# Nanobody mutations at the interface with a DUF1828 domain-containing protein

The target was a DUF1828 domain-containing protein, possibly a single domain of it. Its binding site was mostly helical, with aliphatic and aromatic side chains lying alongside a group of arginines and several loop residues.

Target sequence: MSLFEKQINHYYNETGLERFNKLYSIEYVTNFEDNEGDGITYSQDVNRGTYSDDGNCIYLLSLETDNWVRVAERICNRYGCELDVDNEELVAKEDYILVQTMLAIYAWIEFKEG

Starting nanobody (VHH, 123 residues): QVQLQESGGGLVQAGGSLRLSCTTSGFTINILMVSWFRQAPGEEREFVGATSAKEGLTGYADSVKGRFTISRDNAKNTFYLQMNSLKTEDTAVYYCAALVELDRENVELKKYWGQGTQVTVSS

Folding the sequences together gives this model.
Amino acid sequence: MSLFEKQINHYYNETGLERFNKLYSIEYVTNFEDNEGDGITYSQDVNRGTYSDDGNCIYLLSLETDNWVRVAERICNRYGCELDVDNEELVAKEDYILVQTMLAIYAWIEFKEG
Amino acid sequence: QVQLQESGGGLVQAGGSLRLSCTTSGFTINILMVSWFRQAPGEEREFVGATSAKEGLTGYADSVKGRFTISRDNAKNTFYLQMNSLKTEDTAVYYCAALVELDRENVELKKYWGQGTQVTVSS
Repeated sequence: MSLFEKQINHYYNETGLERFNKLYSIEYVTNFEDNEGDGITYSQDVNRGTYSDDGNCIYLLSLETDNWVRVAERICNRYGCELDVDNEELVAKEDYILVQTMLAIYAWIEFKEG
Repeated sequence: QVQLQESGGGLVQAGGSLRLSCTTSGFTINILMVSWFRQAPGEEREFVGATSAKEGLTGYADSVKGRFTISRDNAKNTFYLQMNSLKTEDTAVYYCAALVELDRENVELKKYWGQGTQVTVSS
């Protein structure tokens, strides 16, 4: 029960178009909390099948160091995750890659604060 | 250097439980994260789950969510993988791995692996 992932289906119909109902992303909720006590989430892009932190992990890292690009790149390289520098987010092909990378970044932040 | 030693593997019937241990030791321990992987014969190594070493944050592969739990004993430098409701598909060699920060200023990271422990789930 405690490690449930909840699907949030984003059903968009604001323009009155009857072509397609689009499902853009599915949000997953982890039992992880960040350093502020907020629940850690990630999402899956339904069309591409890739997973993203939606920039939340990267944002927290950027608050801790001006060198965040280097830190994120080094950690991403160890886990096979991609850093999208332009959108300031993590992107991965598999959710376990993203989760491991996010955990490693949060662990890095905590170790720095130490 | 950091050394990892898994233990607790063995033979268990389907539906049963088993707890694996990953004991860490070494010179200076700057472990950021511990991960569990498994490898069945003829397959690539598969992620099982991970936890941050300080906070107890965890993440799991979909195939084991709800059945496996990672925990730690702060006093023993030991991480555990509790495996419940085991299935024959869980048969594999299980490995722990640790992400270690060797140099904060240069962001030098290294991943260390244990030698593995065999888990066999019989029907």

Residues are numbered sequentially along each chain, without an antibody numbering scheme. All structures and outcomes here were predicted computationally, and none was tested experimentally.

In the starting model, the binder's CDR1 placed Leu32 against target Trp108 and Phe111, and Met33 against target Tyr79, Leu103 and Ala104. CDR2 met target Ala107 and Glu110, while framework Phe47 rested on target Tyr96 and Gln100. CDR3 laid Val107 and Leu109 along the target helix bearing Arg70, Arg74 and Arg78. This design served as the first lead, and each mutant was made from, and compared with, the current lead.

1. The pair p.Leu32Ile + p.Ser52Lys, in CDR1 and CDR2, was predicted to be deleterious. Binder Leu32 had lain against target Trp108 and Phe111, and binder Ser52 against target Ala107, but the mutant could not be placed reliably. Either the altered branching of isoleucine or the length and charge of lysine might have spoiled the fit, and their effects could not be separated.

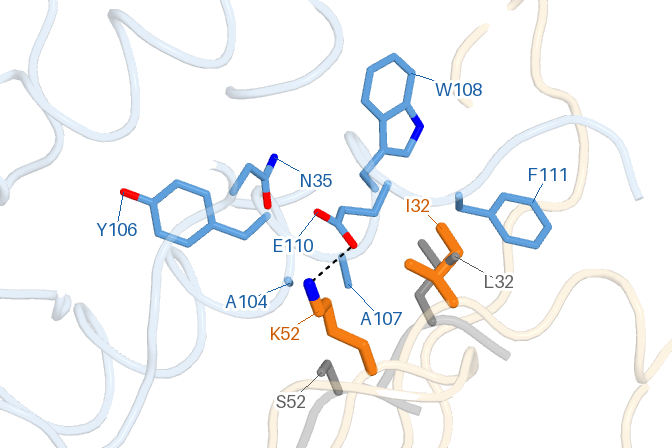
The p.Leu32Ile + p.Ser52Lys sites near target Ala107, Trp108 and Phe111, with old side chains gray, new ones orange and target residues blue. Here and below, any dashes link polar atoms that lie close in one sampled model; the text goes by what most predictions agree on, which may be fewer bonds.

2. Shortening a CDR3 side chain with p.Leu99Val was also predicted to be deleterious. The leucine had contacted target Tyr79, and no dependable pose emerged with valine. Since both residues are hydrophobic, the position may have needed leucine's extra reach to meet the ring.

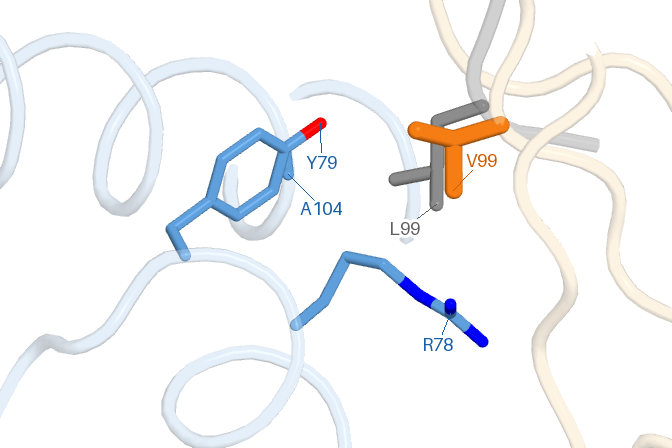
Binder p.Leu99Val beside target Arg78, Tyr79 and Ala104.

3. The prediction for p.Leu109Asp, in CDR3, was strongly deleterious, so the starting design remained the current lead. The leucine had packed against target Arg74 and Ile75 while its backbone hydrogen-bonded to target Arg78. With aspartate, the binder's placement became uncertain. An acid might look attractive between arginines, but this position apparently needed to cover nonpolar surface.

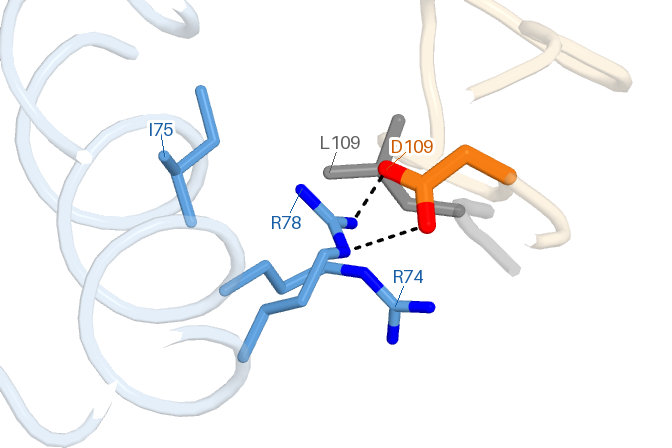
Binder p.Leu109Asp with target Arg74, Ile75 and Arg78.

4. Together, p.Met33Leu + p.Glu101Phe were predicted to be beneficial, and this mutant became the current lead. In CDR1, Leu33 kept target Leu103 and Ala104 as partners and exchanged Tyr79 for Ala107. In CDR3, Phe101 gave up the glutamate's hydrogen bond to target Trp108 and settled against target Phe111. The backbones of binder Gly56 and Tyr60 gained hydrogen bonds to the target, while binder Arg104 lost its bond. Better hydrophobic matching was a plausible explanation, although neither mutation could be credited alone.

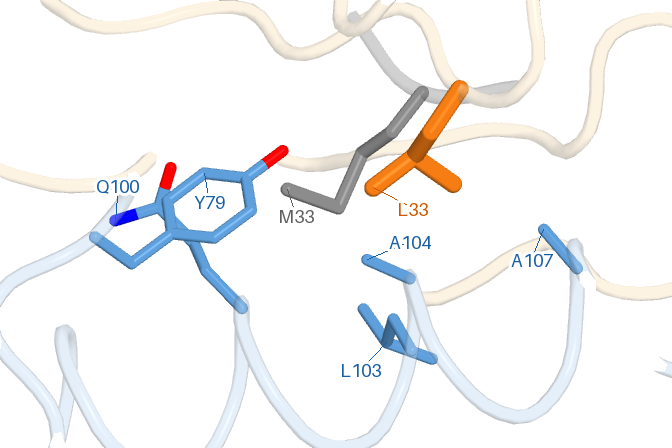
Binder p.Met33Leu among target Tyr79, Leu103, Ala104 and Ala107.

5. A charge reversal in CDR3, p.Lys110Glu, was predicted to be beneficial and was carried forward. The lysine had only grazed target Arg78, whereas the glutamate formed a salt bridge with it. Binder Phe101 also picked up target Trp108. The gain probably came from replacing a like charge beside the arginine with a complementary one.

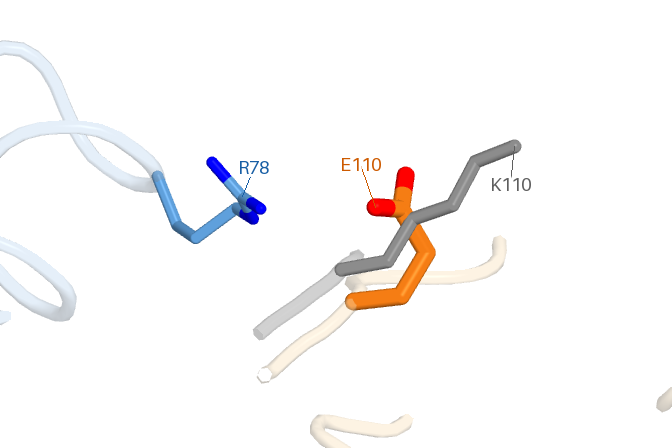
Binder p.Lys110Glu next to target Arg78.

6. In CDR2, p.Gly59Asp was predicted to be strongly deleterious. The glycine had made slight contact with target Asn31 and Phe32. The mutant adopted a different pose, with Asp59 against target Leu23, salt-bridged to target Arg48 and close to the like charge of target Asp45. The original arrangement seemingly could not accommodate a carboxylate here, and the new salt bridge did not compensate.

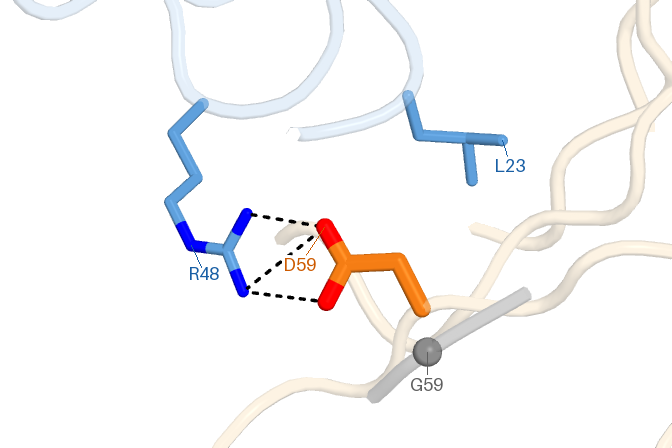
Binder p.Gly59Asp near target Leu23 and Arg48, with the old binder superimposed on the new pose.

7. The CDR2 combination p.Leu57Asn + p.Gly59Asp likewise drew a strongly deleterious prediction. Binder Leu57 had covered target Phe32, Leu103, Tyr106 and Ala107, but in the altered pose Asn57 merely brushed target Leu23. Binder Asp59 again sat by target Leu23, Asp45 and Arg48. Because the aspartate alone had produced much the same result, this mutant said little about the asparagine.

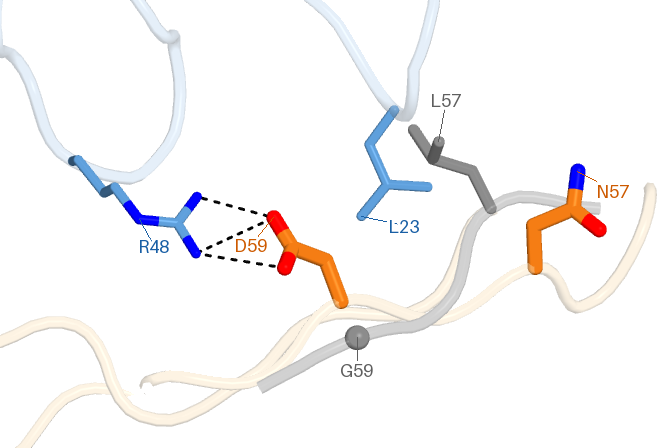
Binder p.Leu57Asn + p.Gly59Asp near target Leu23 and Arg48, with the old binder overlaid on the new pose.

8. Enlarging a CDR2 residue with p.Ser52His was predicted to be strongly deleterious. In the current lead, the serine hydrogen-bonded to target Glu110. Histidine instead leaned on target Tyr106 and Ala107, while binder Leu33 lost target Ala107 and framework Phe47 changed partners. The ring appeared to make its own contacts at the expense of the surrounding fit.

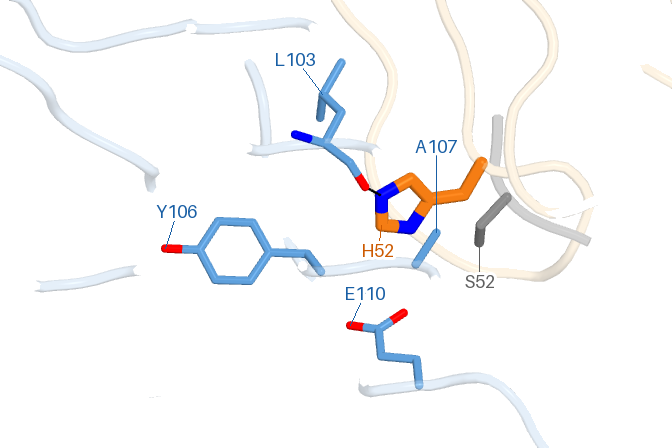
Binder p.Ser52His with target Tyr106, Ala107 and Glu110.

9. Repeated on the current lead, p.Leu109Asp was again predicted to be strongly deleterious. The leucine had rested on target Ile75, and its replacement once more left no trustworthy pose. The improvements elsewhere had evidently not relieved the need for this hydrophobic CDR3 contact.

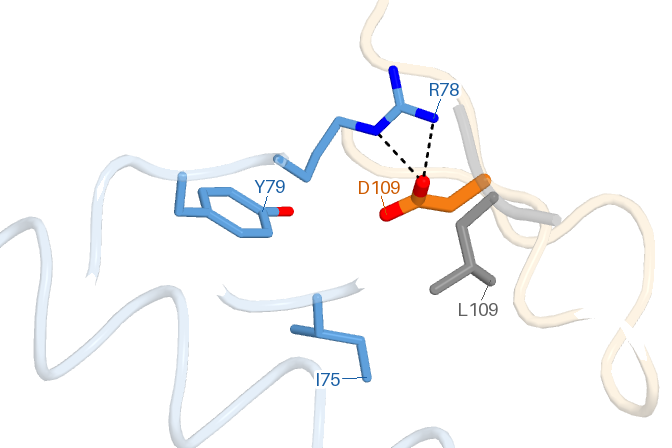
Binder p.Leu109Asp beside target Ile75, Arg78 and Tyr79.

10. Removing a CDR3 side chain with p.Val107Gly was predicted to be deleterious. Valine had packed against target Val71 and Arg74, with a backbone hydrogen bond to the latter, whereas glycine hardly met the helix. The pose shifted, giving CDR2 new contacts but drawing binder Leu33 off target Leu103, Ala104 and Ala107. Lost packing and a more flexible backbone could both have contributed.

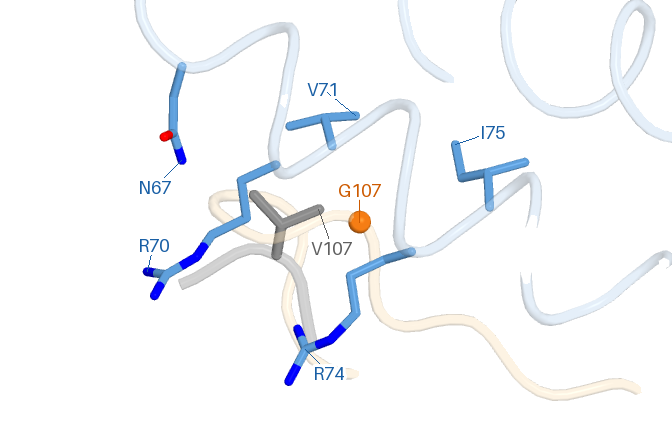
Binder p.Val107Gly facing target Val71, Arg74 and Ile75.

11. For p.Gly59Gln, the predicted effect was strongly deleterious. Where the CDR2 glycine had skimmed target Asn31 and Phe32, glutamine reached target Val99. Framework Phe47 moved from target Phe32 and Leu103 to Tyr96 and Gln100, and binder Leu33 lost target Ala107. Taken with the aspartate result, this suggested that even an uncharged polar side chain suited these largely nonpolar surroundings poorly.

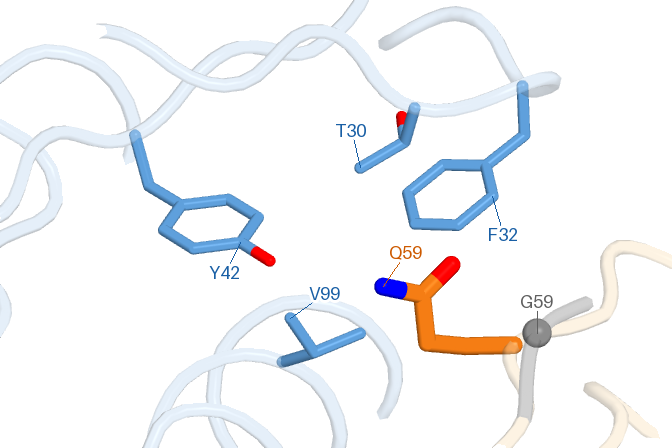
Binder p.Gly59Gln near target Phe32, Tyr42 and Val99, with the old binder superimposed on the new pose.

12. An aromatic substitution in CDR2, p.Ser52Phe, was predicted to be strongly deleterious. It removed the hydroxyl that had bonded to target Glu110, and the complex could no longer be modelled with confidence. As with histidine, a ring was probably too bulky so close to the target helix.

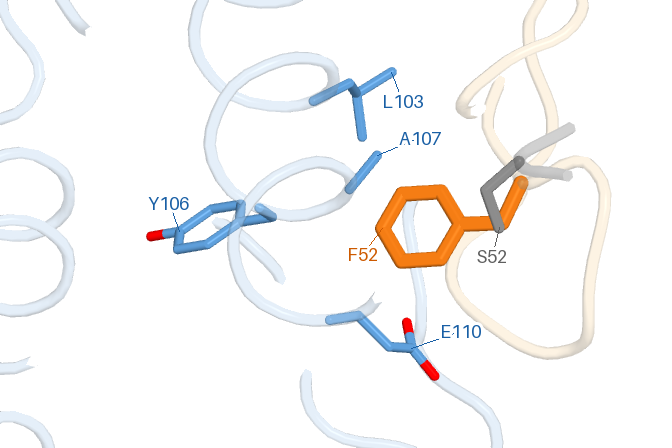
Binder p.Ser52Phe among target Leu103, Tyr106, Ala107 and Glu110.

13. The more conservative p.Ser52Asn was predicted to be deleterious, though less so than either ring. Asparagine lost the hydrogen bond to target Glu110 and scarcely touched target Ala107. Binder Leu32 and Leu33 also came away from target Trp108 and Ala107, respectively. Polarity alone was apparently insufficient, and the series pointed to a preference for a small residue.

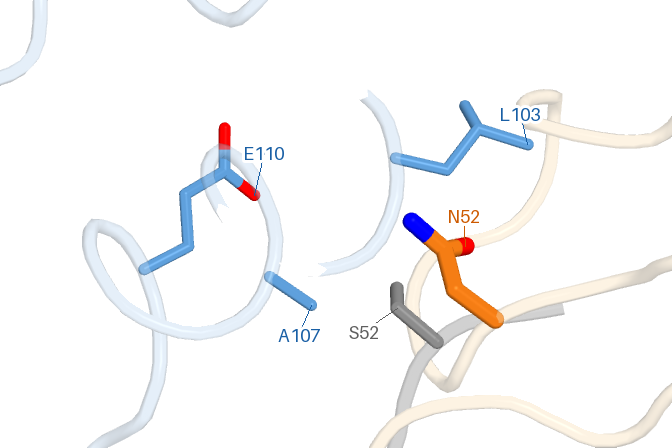
Binder p.Ser52Asn with target Leu103, Ala107 and Glu110.

14. Introducing p.Leu57Tyr + p.Lys111Phe was predicted to be deleterious. In CDR2, Tyr57 retained target Tyr106 but traded Phe32, Leu103 and Ala107 for Asp34 and Ile40. In CDR3, Lys111 had contacted target Tyr79 and hydrogen-bonded to the backbone of target Arg78. The phenylalanine, whose side chain cannot donate such a bond, simply lay against that arginine. Binder Asp62 also lost hydrogen bonds near the target's N terminus. Either mutation could have been responsible.

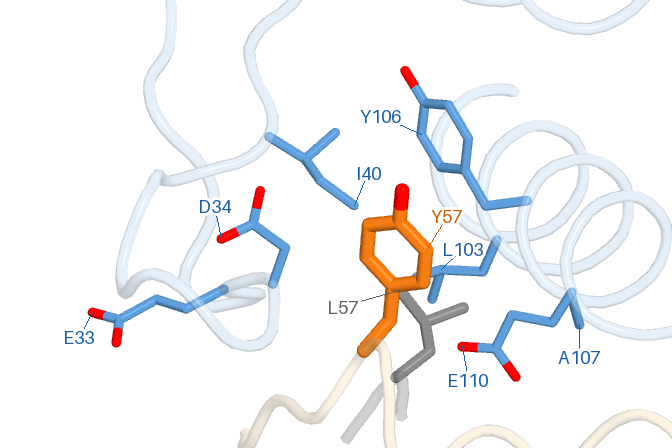
Binder p.Leu57Tyr near target Asp34, Ile40 and Tyr106.

15. In CDR3, p.Leu109His was predicted to be strongly deleterious. Leucine had covered target Ile75, and with histidine no reliable binding mode was found. Since a largely uncharged polar ring fared as poorly as aspartate, the common problem was probably the loss of a well-fitting aliphatic side chain.

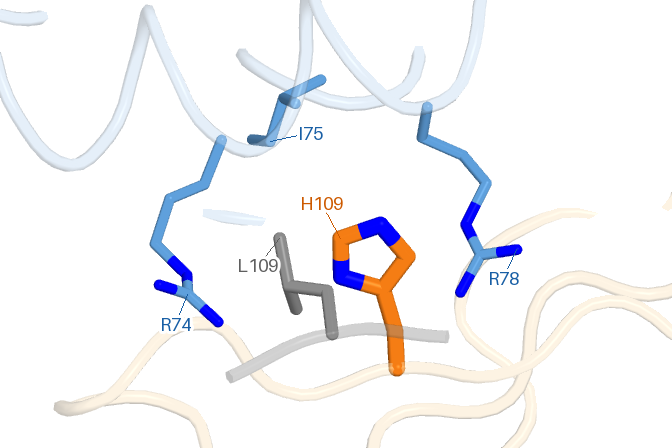
Binder p.Leu109His beside target Arg74, Ile75 and Arg78.

16. The CDR3 mutation p.Phe101Ile was predicted to be beneficial and entered the current lead. Isoleucine touched the same target residues as phenylalanine, Trp108 and Phe111, so the local contacts did not explain the gain. Elsewhere, binder Lys54 reached target Phe111 and binder Arg104 reached target Lys112, while binder Leu57 lost target Phe32 and Leu103. The smaller hydrophobe may have let the neighbouring loops settle differently.

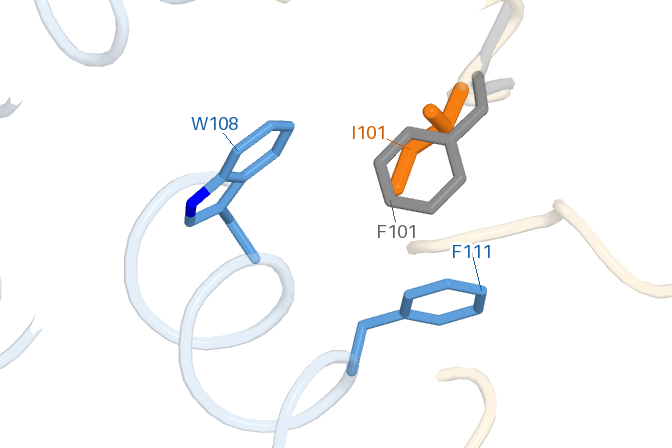
Binder p.Phe101Ile against target Trp108 and Phe111.

17. The pair p.Gly59Leu + p.Val107Gln was predicted to be neutral and was not retained. In a shifted pose, CDR2 Leu59 packed against target Phe4, Tyr96 and Val99, replacing glycine's marginal contacts. CDR3 Gln107 kept the backbone hydrogen bond to target Arg74 and much of valine's packing, and added target Asn67. Both mutations may have been tolerated, or a gain from one may have offset a loss from the other. Either way, binder position 59 could accept a nonpolar side chain in this setting.

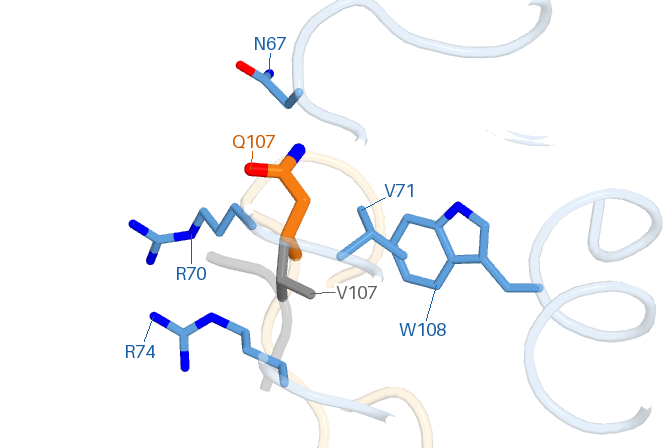
Binder p.Val107Gln among target Asn67, Arg70, Val71, Arg74 and Trp108.

18. On its own, p.Leu57Asn was predicted to be beneficial, and the mutant became the current lead. The CDR2 leucine had by then contacted only target Tyr106 and Ala107. Asparagine instead met target Phe32 and Leu103 and hydrogen-bonded to the backbone of target Glu33. Binder Leu33 gained target Tyr79 and Gln100, and binder Ser35 bonded to that glutamine, although binder Ser52 lost its bond to target Glu110. The amide probably suited the backbone of the target loop, an advantage not seen in the earlier lead when it was paired with p.Gly59Asp.

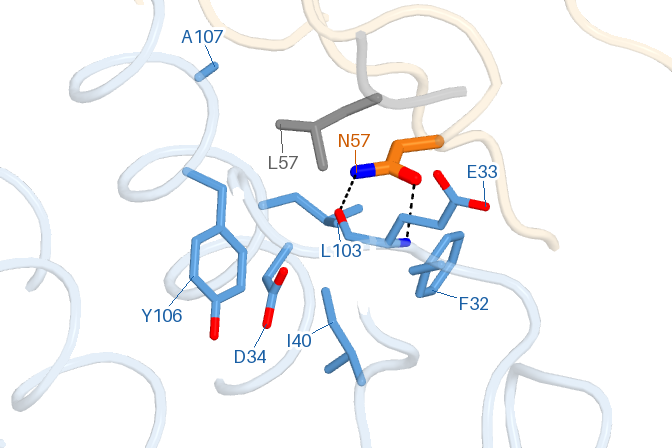
Binder p.Leu57Asn with target Phe32, Glu33 and Leu103.

The best design overall was mutant 18, carrying p.Met33Leu + p.Leu57Asn + p.Glu101Ile + p.Lys110Glu relative to the start. It was predicted to be far better than the starting nanobody, and its interface was modelled with confidence.

Final sequence: QVQLQESGGGLVQAGGSLRLSCTTSGFTINILLVSWFRQAPGEEREFVGATSAKEGNTGYADSVKGRFTISRDNAKNTFYLQMNSLKTEDTAVYYCAALVILDRENVELEKYWGQGTQVTVSS

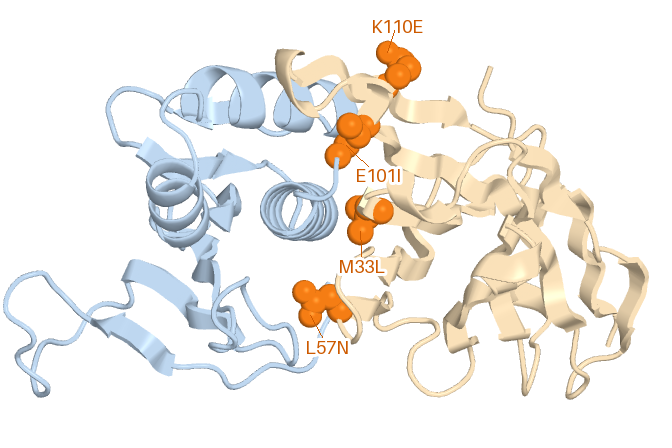
The whole final complex, with the target pale blue, the binder pale orange and side chains that differ from the start as orange spheres.

Overall, the predictions favored a binder with aliphatic side chains against the target's helices. Binder Leu109 on target Ile75 was especially sensitive to replacement, and binder Leu99 by target Tyr79 did better than the shorter valine. Binder position 107 appeared to need a side chain to cover target Val71. Target Trp108 and Phe111 were served by binder Leu32, Arg104 and Ile101, with isoleucine preferred to phenylalanine. Binder Leu33 and Phe47 covered the surface around target Gln100, though neither was tested alone.

Polar residues were favored where they had a specific partner: binder Glu110 with the charge of target Arg78, and binder Asn57 with the backbone of target Glu33. Binder Lys111 similarly bonded to the backbone of target Arg78. The predictions favored keeping binder position 52 as small as serine, even though its hydrogen bond was dispensable, and keeping glycine at 59, with leucine a possible alternative seen only in combination. The clearest things to avoid in the binder were rings at 52, aspartate or glutamine at 59, and charged or polar replacements for Leu109.